# Fitting a nanobody to a Streptomyces ATPase domain

An arginine projects from a helix of the target, beside a pair of glutamates and a patch of leucines. The target is a histidine kinase/HSP90-like ATPase domain-containing protein from Streptomyces, and the binder is a 120-residue nanobody. All structures and binding outcomes here come from computational prediction, not measurement.

Target: MLLRTEFDAGGLPLLRSLVEEVGLRTGLAGAVRGALVQAVAEIAADAVEHGSGAGTVGIRSLDGALCCEVTEHGPGATAERSAGLGPRLAEALVTAPGAGGGRVRVHGTARGTSTTLSVPLPASATAPPATAPPAR

Starting nanobody: EVQLVESGGGLVKPGGSLRLSCAASGFTFSDRVMAWFRQAPGKEREFVSAIGRSGSTNYADSVKGRFTISRDNAKNSLYLQMNSLRAEDTAVYYCAAYLVSAIRPSKQYWGQGTLVTVSS

A model of the two together, with the target as the first chain:
């Protein structure tokens, strides 16, 4: 687990900063990293507006992908929940050309909604040995 | 041992300014997300501002335009410039560090806090 953090409405800006840092440390290209950050932000904002106002983000590396799970407590996907565009916007962002072919899936439970999002990690084993400038 | 030590708190009148500092040690400061939080009496701790290693900044809506976060990697120090202070800014202010890794679990560290009181 590379990141696990709770969030609420006030913490959405912090969440954006932390997701960006995970993208930098895992070597995501700028376009993929930007898509990831914005997609997580949209899912989290949707969870705040249509859930209990709080949630948890978990991020891990699995099978050559960076996998994010946004969990909220509140009405599940099968309960009466206000229509939110967050997961749809997130899917549009990570499936766009240049974003690397990401995925979004929403899963409802009796206790709340879990939205999973993945973007491919770079194939660093196939990259030539490049002297990239150190991140600052 | 990770240590975060805040300073610069005090009593200030509404409309005044104050600059908080956080001295960091026990980790590589320059490649961490750093943040300020605050906790008013009887309230939950709330996010104030964050700055990434690239210098990108984020702010809570309640402080945007009045507060400026900055860092000095050579001095292992985090700063918060607080202008146009209001009574509702009265709180204990905490420095936080987020040790995000590509290979190890992330960790969050907190300072002890510095008290800011905004009162007539």
């Amino acid at each position: 687990m590379l990141l696990r953090t709770e969030f609420d409405a006030g913490g959405l800006p912090l969440l954006r900063s932390l997701v960006e840092e995970v993208g930098l440390r895992t070597g995501l290209a700028g376009a993929v990293r930007g898509a990831l950050v914005q997609a997580v932000a949209e899912i989290a904002a949707d969870a705040v507006e249509h859930g209990s106002g709080a949630g948890t983000v978990g991020i891990r590396s699995l099978d050559g992908a960076l996998c994010c799970e946004v969990t909220e407590h509140g009405p599940g996907a099968t309960a009466e929940r206000s229509a939110g565009l967050g997961p749809r916007l997130a899917e549009a962002l990570v499936t766009a050309p240049g974003a690397g072919g990401g995925r979004v899936r929403v899963h409802g439970t009796a206790r709340g909604t879990s939205t999973t999002l993945s973007v491919p990690l770079p194939a660093s084993a196939t990259a030539p040995p490049a002297t990239a400038p150190p991140a600052r | 041992e990770v240590q975060l030590v805040e300073s610069g708190g005090g009593l200030v009148k509404p409309g005044g300014s104050l600059r908080l500092s956080c001295a960091a040690s026990g980790f590589t400061f320059s490649d961490r997300v750093m943040a300020w939080f605050r906790q008013a009496p009887g309230k939950e701790r709330e996010f104030v501002s964050a700055i990434g290693r690239s210098g990108s900044t984020n702010y809570a809506d309640s402080v945007k335009g009045r507060f400026t976060i900055s860092r000095d990697n050579a001095k292992n120090s985090l700063y918060l410039q607080m202008n146009s202070l209001r009574a509702e800014d009265t709180a204990v202010y905490y420095c936080a560090a987020y040790l995000v890794s590509a290979i190890r679990p992330s960790k969050q560290y907190w300072g002890q806090g510095t008290l800011v009181t905004v009162s007539s």

Numbering runs sequentially along each chain, not by an antibody scheme. Residues named from Met1 to Thr26 are the target's, including that arginine, Arg25; those numbered 30 and above are the binder's. Each mutant is built from and compared with the working design, the best so far.

## CDR1 and the end of CDR3

Q: Is R32A/S106A predicted to bind better than the start?

A: Yes, far better, and it becomes the working design. Arg32 in CDR1 holds a positive charge near Arg25, while Ala32 makes no lasting contact, plausibly relieving repulsion. In CDR3, Ser106 rests against Leu3, whereas Ala106 forms a backbone hydrogen bond with Leu2. Ala102 also gains contact with Thr26. Neither change is tested alone.

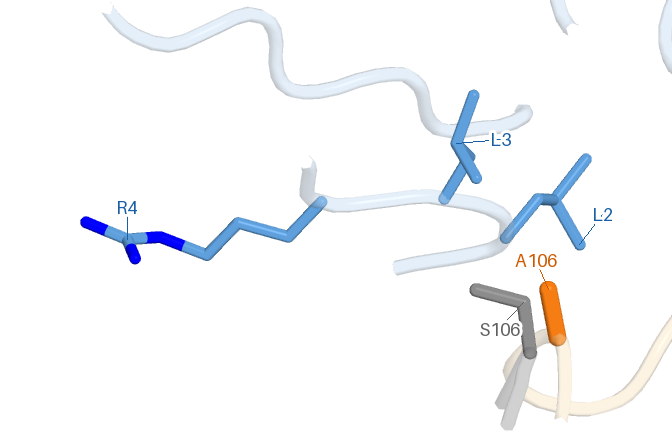
S106A beside Leu2, Leu3 and Arg4, with the old side chain gray, the new one orange and target residues blue. Here and below, any dashes link polar atoms that lie close in one sampled model; the text counts only contacts that most of the models share.

## CDR2 along the helix

Q: Would R53Y bind better or worse than the working design?

A: Worse, by prediction. Arg53 lies against Glu21 and Arg25 and forms a salt bridge with the glutamate. Tyr53 offers Glu21 only a backbone hydrogen bond, and Arg25 trades its bond to the Val100 backbone for one to the Ser30 backbone. Losing the side chain's polar link to Glu21 may be the cost.

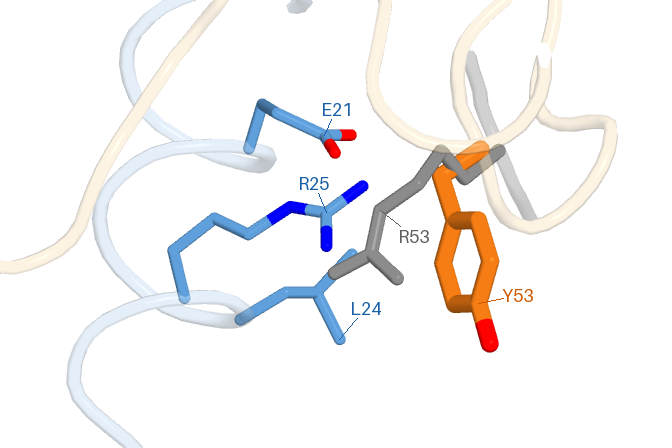
R53Y near target Glu21, Leu24 and Arg25.

Q: In which direction does S54Y/N58I shift predicted affinity?

A: Sharply downward. Ser54 has no stable contact, but Asn58 touches Pro13 and hydrogen-bonds to Ser17, a bond isoleucine's side chain cannot make. The mutant cannot be placed reliably, so either change could be responsible.

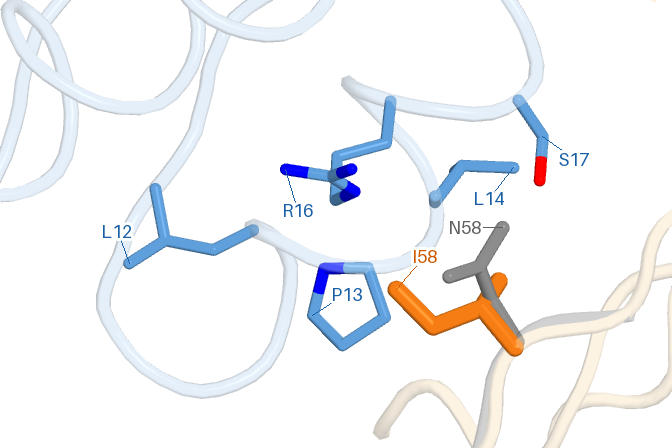
N58I overlaid on the earlier pose, near target Pro13, Arg16 and Ser17.

## Around Arg25 and the leucine patch

Q: Would D31E/A102Y be worth keeping?

A: No, predicted binding declines greatly. Asp31 holds Arg25 through a salt bridge and a backbone hydrogen bond, while Ala102 nestles against Arg25 and Thr26. A longer acid or a bulky ring might upset this fit, but no dependable structure shows which.

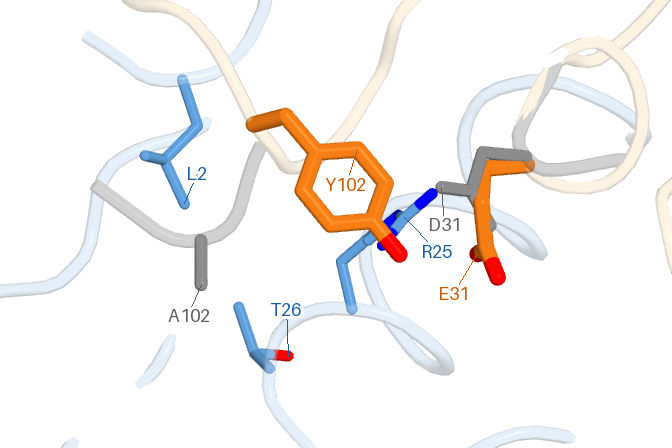
D31E/A102Y overlaid on the earlier pose, with target Leu2, Arg25 and Thr26.

Q: Is Y98Q predicted to be the better binder?

A: No, it is predicted far worse, with an uncertain placement. Tyr98 in CDR3 covers Leu14 and Leu18. Glutamine is smaller and more polar, and probably cannot replace the ring on this hydrophobic surface.

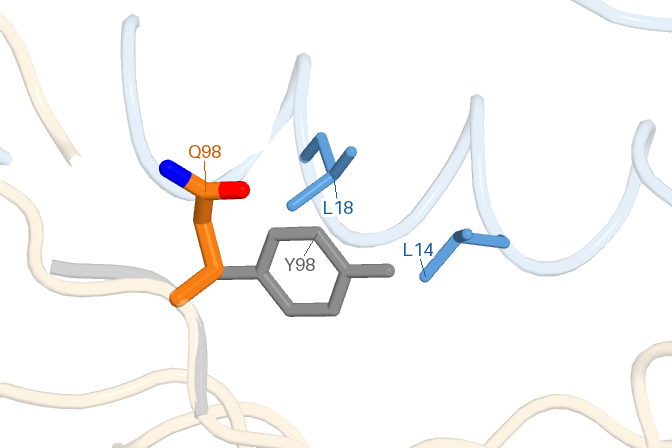
Y98Q overlaid on the earlier pose, with target Leu14 and Leu18.

Q: Would D31H bind better or worse?

A: Far worse in the prediction, which settles on no clear complex. Histidine lacks the negative charge that pairs Asp31 with Arg25. Since this change comes alone, it suggests that the salt bridge matters.

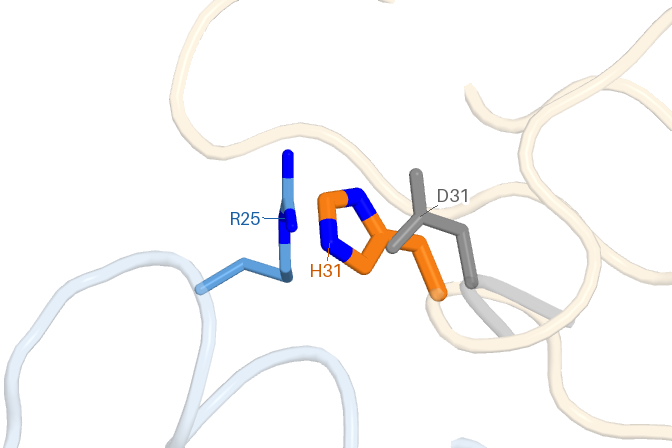
D31H beside target Arg25.

## The loops over the middle of the helix

Q: Which way does R53L/N58Y move affinity?

A: Downward; a large drop is predicted. Leucine cannot reproduce the Arg53 salt bridge to Glu21, and tyrosine may be too bulky where Asn58 meets Pro13 and Ser17. With no trustworthy pose, both explanations remain tentative.

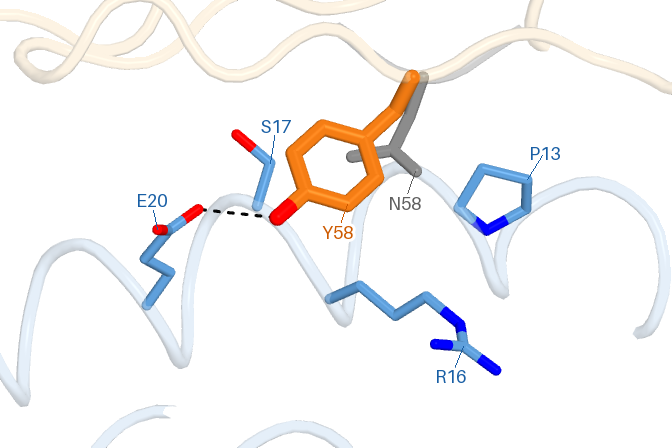
N58Y among target Pro13, Arg16, Ser17 and Glu20.

Q: If adopted, would Y98K/R104I be worth keeping?

A: No, modelled binding falls steeply and the docking is unresolved. Arg104 only grazes Met1 and Leu2, whereas lysine at 98 puts a charge where the ring meets Leu14 and Leu18. That fits the Y98Q result, although R104I may contribute.

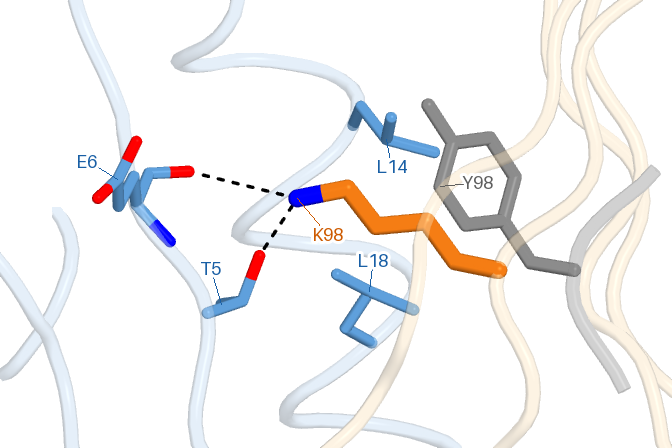
Y98K with target Thr5, Glu6, Leu14 and Leu18.

Q: Is V33I/R104N predicted to bind better?

A: No, far worse, and no convincing complex emerges. Val33 in CDR1 sits against Leu18 and Glu21, where an extra methyl group might crowd the fit. However, this mutant also loses Arg104, whose light contact does not prove it dispensable.

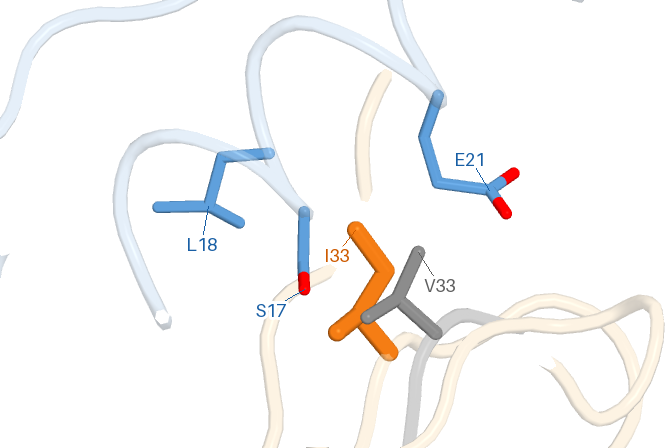
V33I near target Ser17, Leu18 and Glu21.

Q: Would N58R bind better or worse than the working design?

A: Better, as modelled, and the change is carried forward. Arg58 keeps asparagine's Pro13 contact and Ser17 hydrogen bond, lies along Arg16 and Ser17, and reaches Glu20 to form a salt bridge. These gains apparently outweigh the nearby positive charge of Arg16. Unlike isoleucine or tyrosine, arginine combines flexible reach with a charged tip.

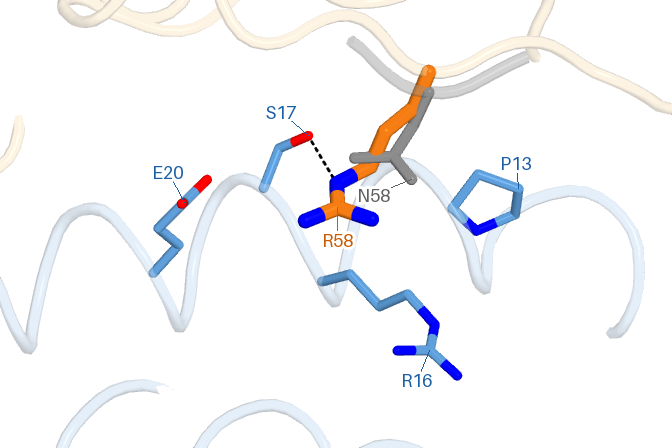
N58R among target Pro13, Arg16, Ser17 and Glu20.

Q: In which direction does A50L/Y98L shift affinity?

A: Far downward, by prediction, leaving the binding geometry unclear. Ala50 in CDR2 just brushes Leu14 and Ser17, and may lack room to grow. Leu98 stays hydrophobic but loses the broad ring over Leu14 and Leu18. The two effects cannot be separated.

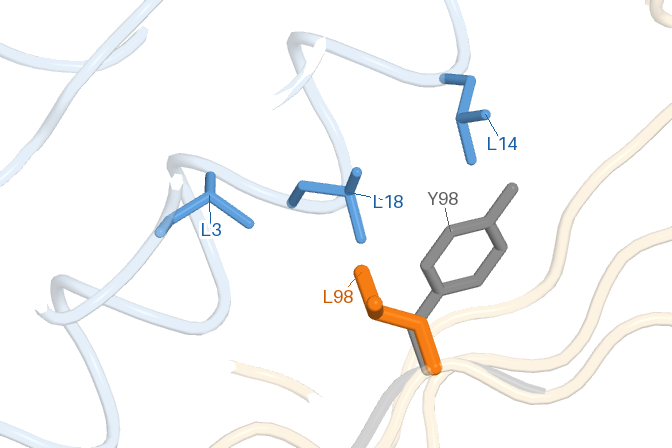
Y98L overlaid on the earlier pose, with target Leu3, Leu14 and Leu18.

## The target's N-terminus

Q: Would P105M be worth keeping?

A: Not especially; predicted binding barely changes, so proline stays. Pro105 in CDR3 skims Met1 and Leu2. Met105 adds a backbone hydrogen bond with Met1 and leans on Met1, Leu3 and Arg4. The contacts do not explain the lack of benefit.

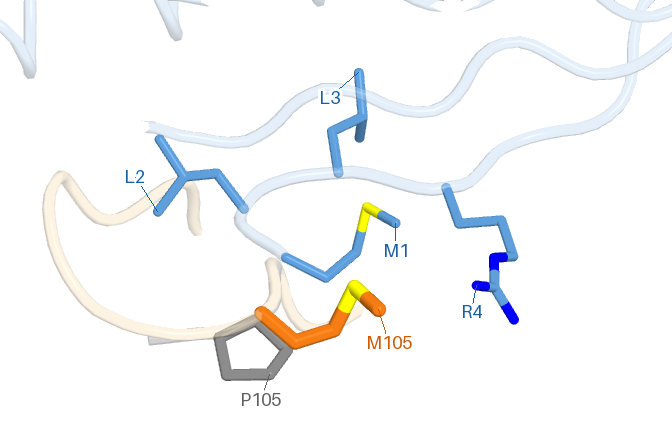
P105M beside target Met1, Leu2, Leu3 and Arg4.

Q: Is P105L predicted to be the better binder?

A: No, it is predicted comparable and is set aside. Leu105 makes the same backbone bond and touches Met1 and Leu3. Perhaps extra contact at a chain end is worth little.

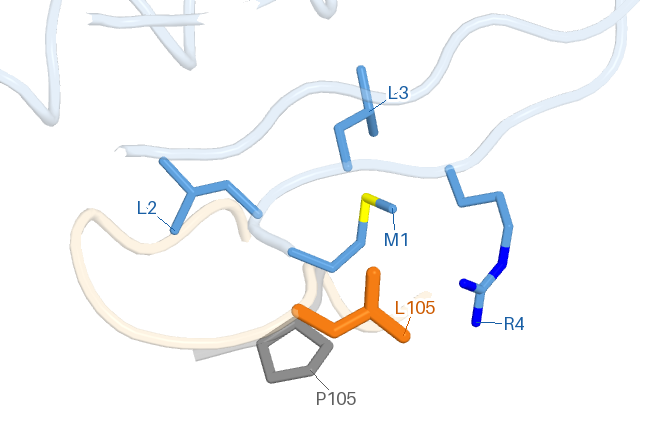
P105L beside target Met1, Leu2, Leu3 and Arg4.

## CDR2 and CDR3 across helix and strand

Q: Would R53S/V100L bind better or worse?

A: It is predicted better, and both changes join the working design. Ser53 gives up the salt bridge but hydrogen-bonds to Glu21 through both side chain and backbone, and it removes a positive charge near Arg25. Leu100 keeps valine's contacts with Glu21 and Val22 and adds Leu3 and Leu18, although positions 100 and 102 both lose their hold on Arg25. Less repulsion, fuller hydrophobic packing or both could explain the gain.

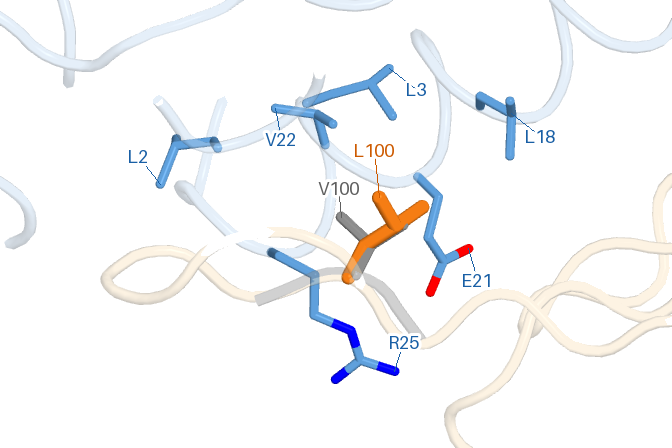
V100L among target Leu3, Leu18, Glu21, Val22 and Arg25.

Q: Which way does Y59F move affinity?

A: Neither way; expected affinity is about the same, and Tyr59 stays. Either ring at this CDR2 position scarcely reaches Pro13, so the hydroxyl seems to add little.

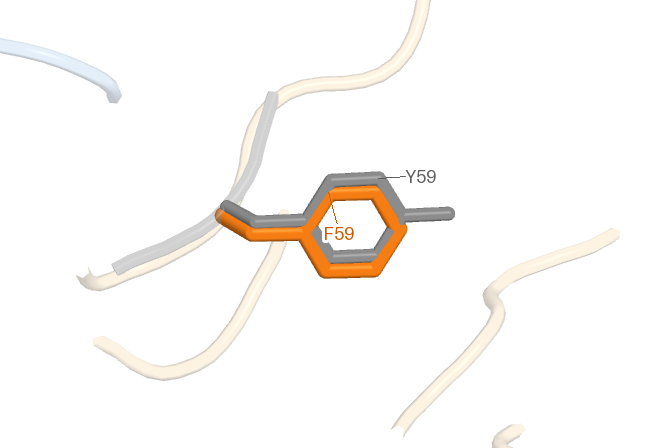
Y59F, with no target residue close enough to draw.

Q: Would L100I/A106S be worth adopting?

A: Not especially; computed binding hardly moves, and neither change is kept. Ile100 retains Leu18, Glu21 and Val22 but loses Leu3. Ser106 preserves alanine's Leu3 contact and backbone pairing with Leu2, and adds a hydrogen bond to the Leu2 backbone. The changes may each be neutral or may offset one another.

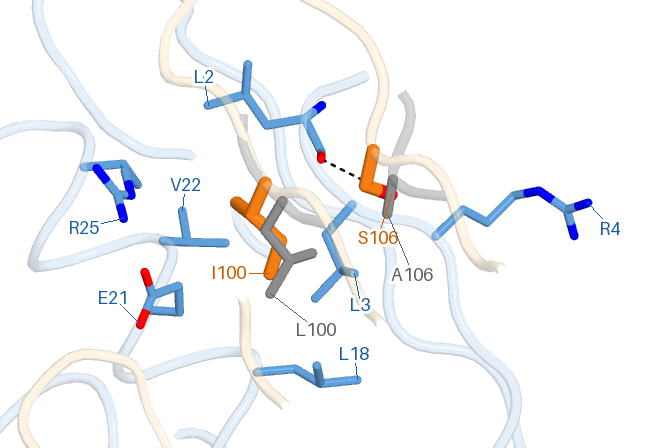
L100I/A106S with target Leu2, Leu3, Leu18, Glu21 and Val22.

## The whole interface

The best design carries R32A/R53S/N58R/V100L/S106A. It is predicted to bind far better than the start, with a confidently modelled interface.

Final nanobody: EVQLVESGGGLVKPGGSLRLSCAASGFTFSDAVMAWFRQAPGKEREFVSAIGSSGSTRYADSVKGRFTISRDNAKNSLYLQMNSLRAEDTAVYYCAAYLLSAIRPAKQYWGQGTLVTVSS

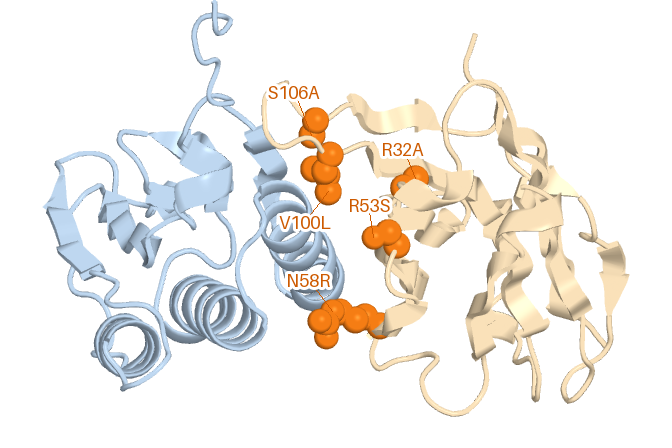
The final complex, with the target pale blue, the binder pale orange and side chains that differ from the start as orange spheres.

The predictions favor hydrophobic cover for the target's leucine patch: Tyr98 over Leu14 and Leu18, Val33 against Leu18, and framework Phe37 and Phe47 against Leu14. Leucine, or perhaps isoleucine, at binder position 100 extends this cover to Val22.

Around the patch, they favor matched polar partners: Asp31 for Arg25, Arg58 for Ser17 and Glu20, and a side chain at 53, such as serine, that can bond to Glu21. Small residues appear to suit position 102, beside Thr26, and position 106, where the backbone pairs with Leu2.

They argue against replacing Tyr98 or Asp31 and against tyrosine at 53. Less certainly, since the changes come in pairs, they discourage positive charge at 32, hydrophobic residues at 58 and added bulk at 33, 50, 54 or 102. Extra contact from position 105 to the target's N-terminus brings no clear predicted gain.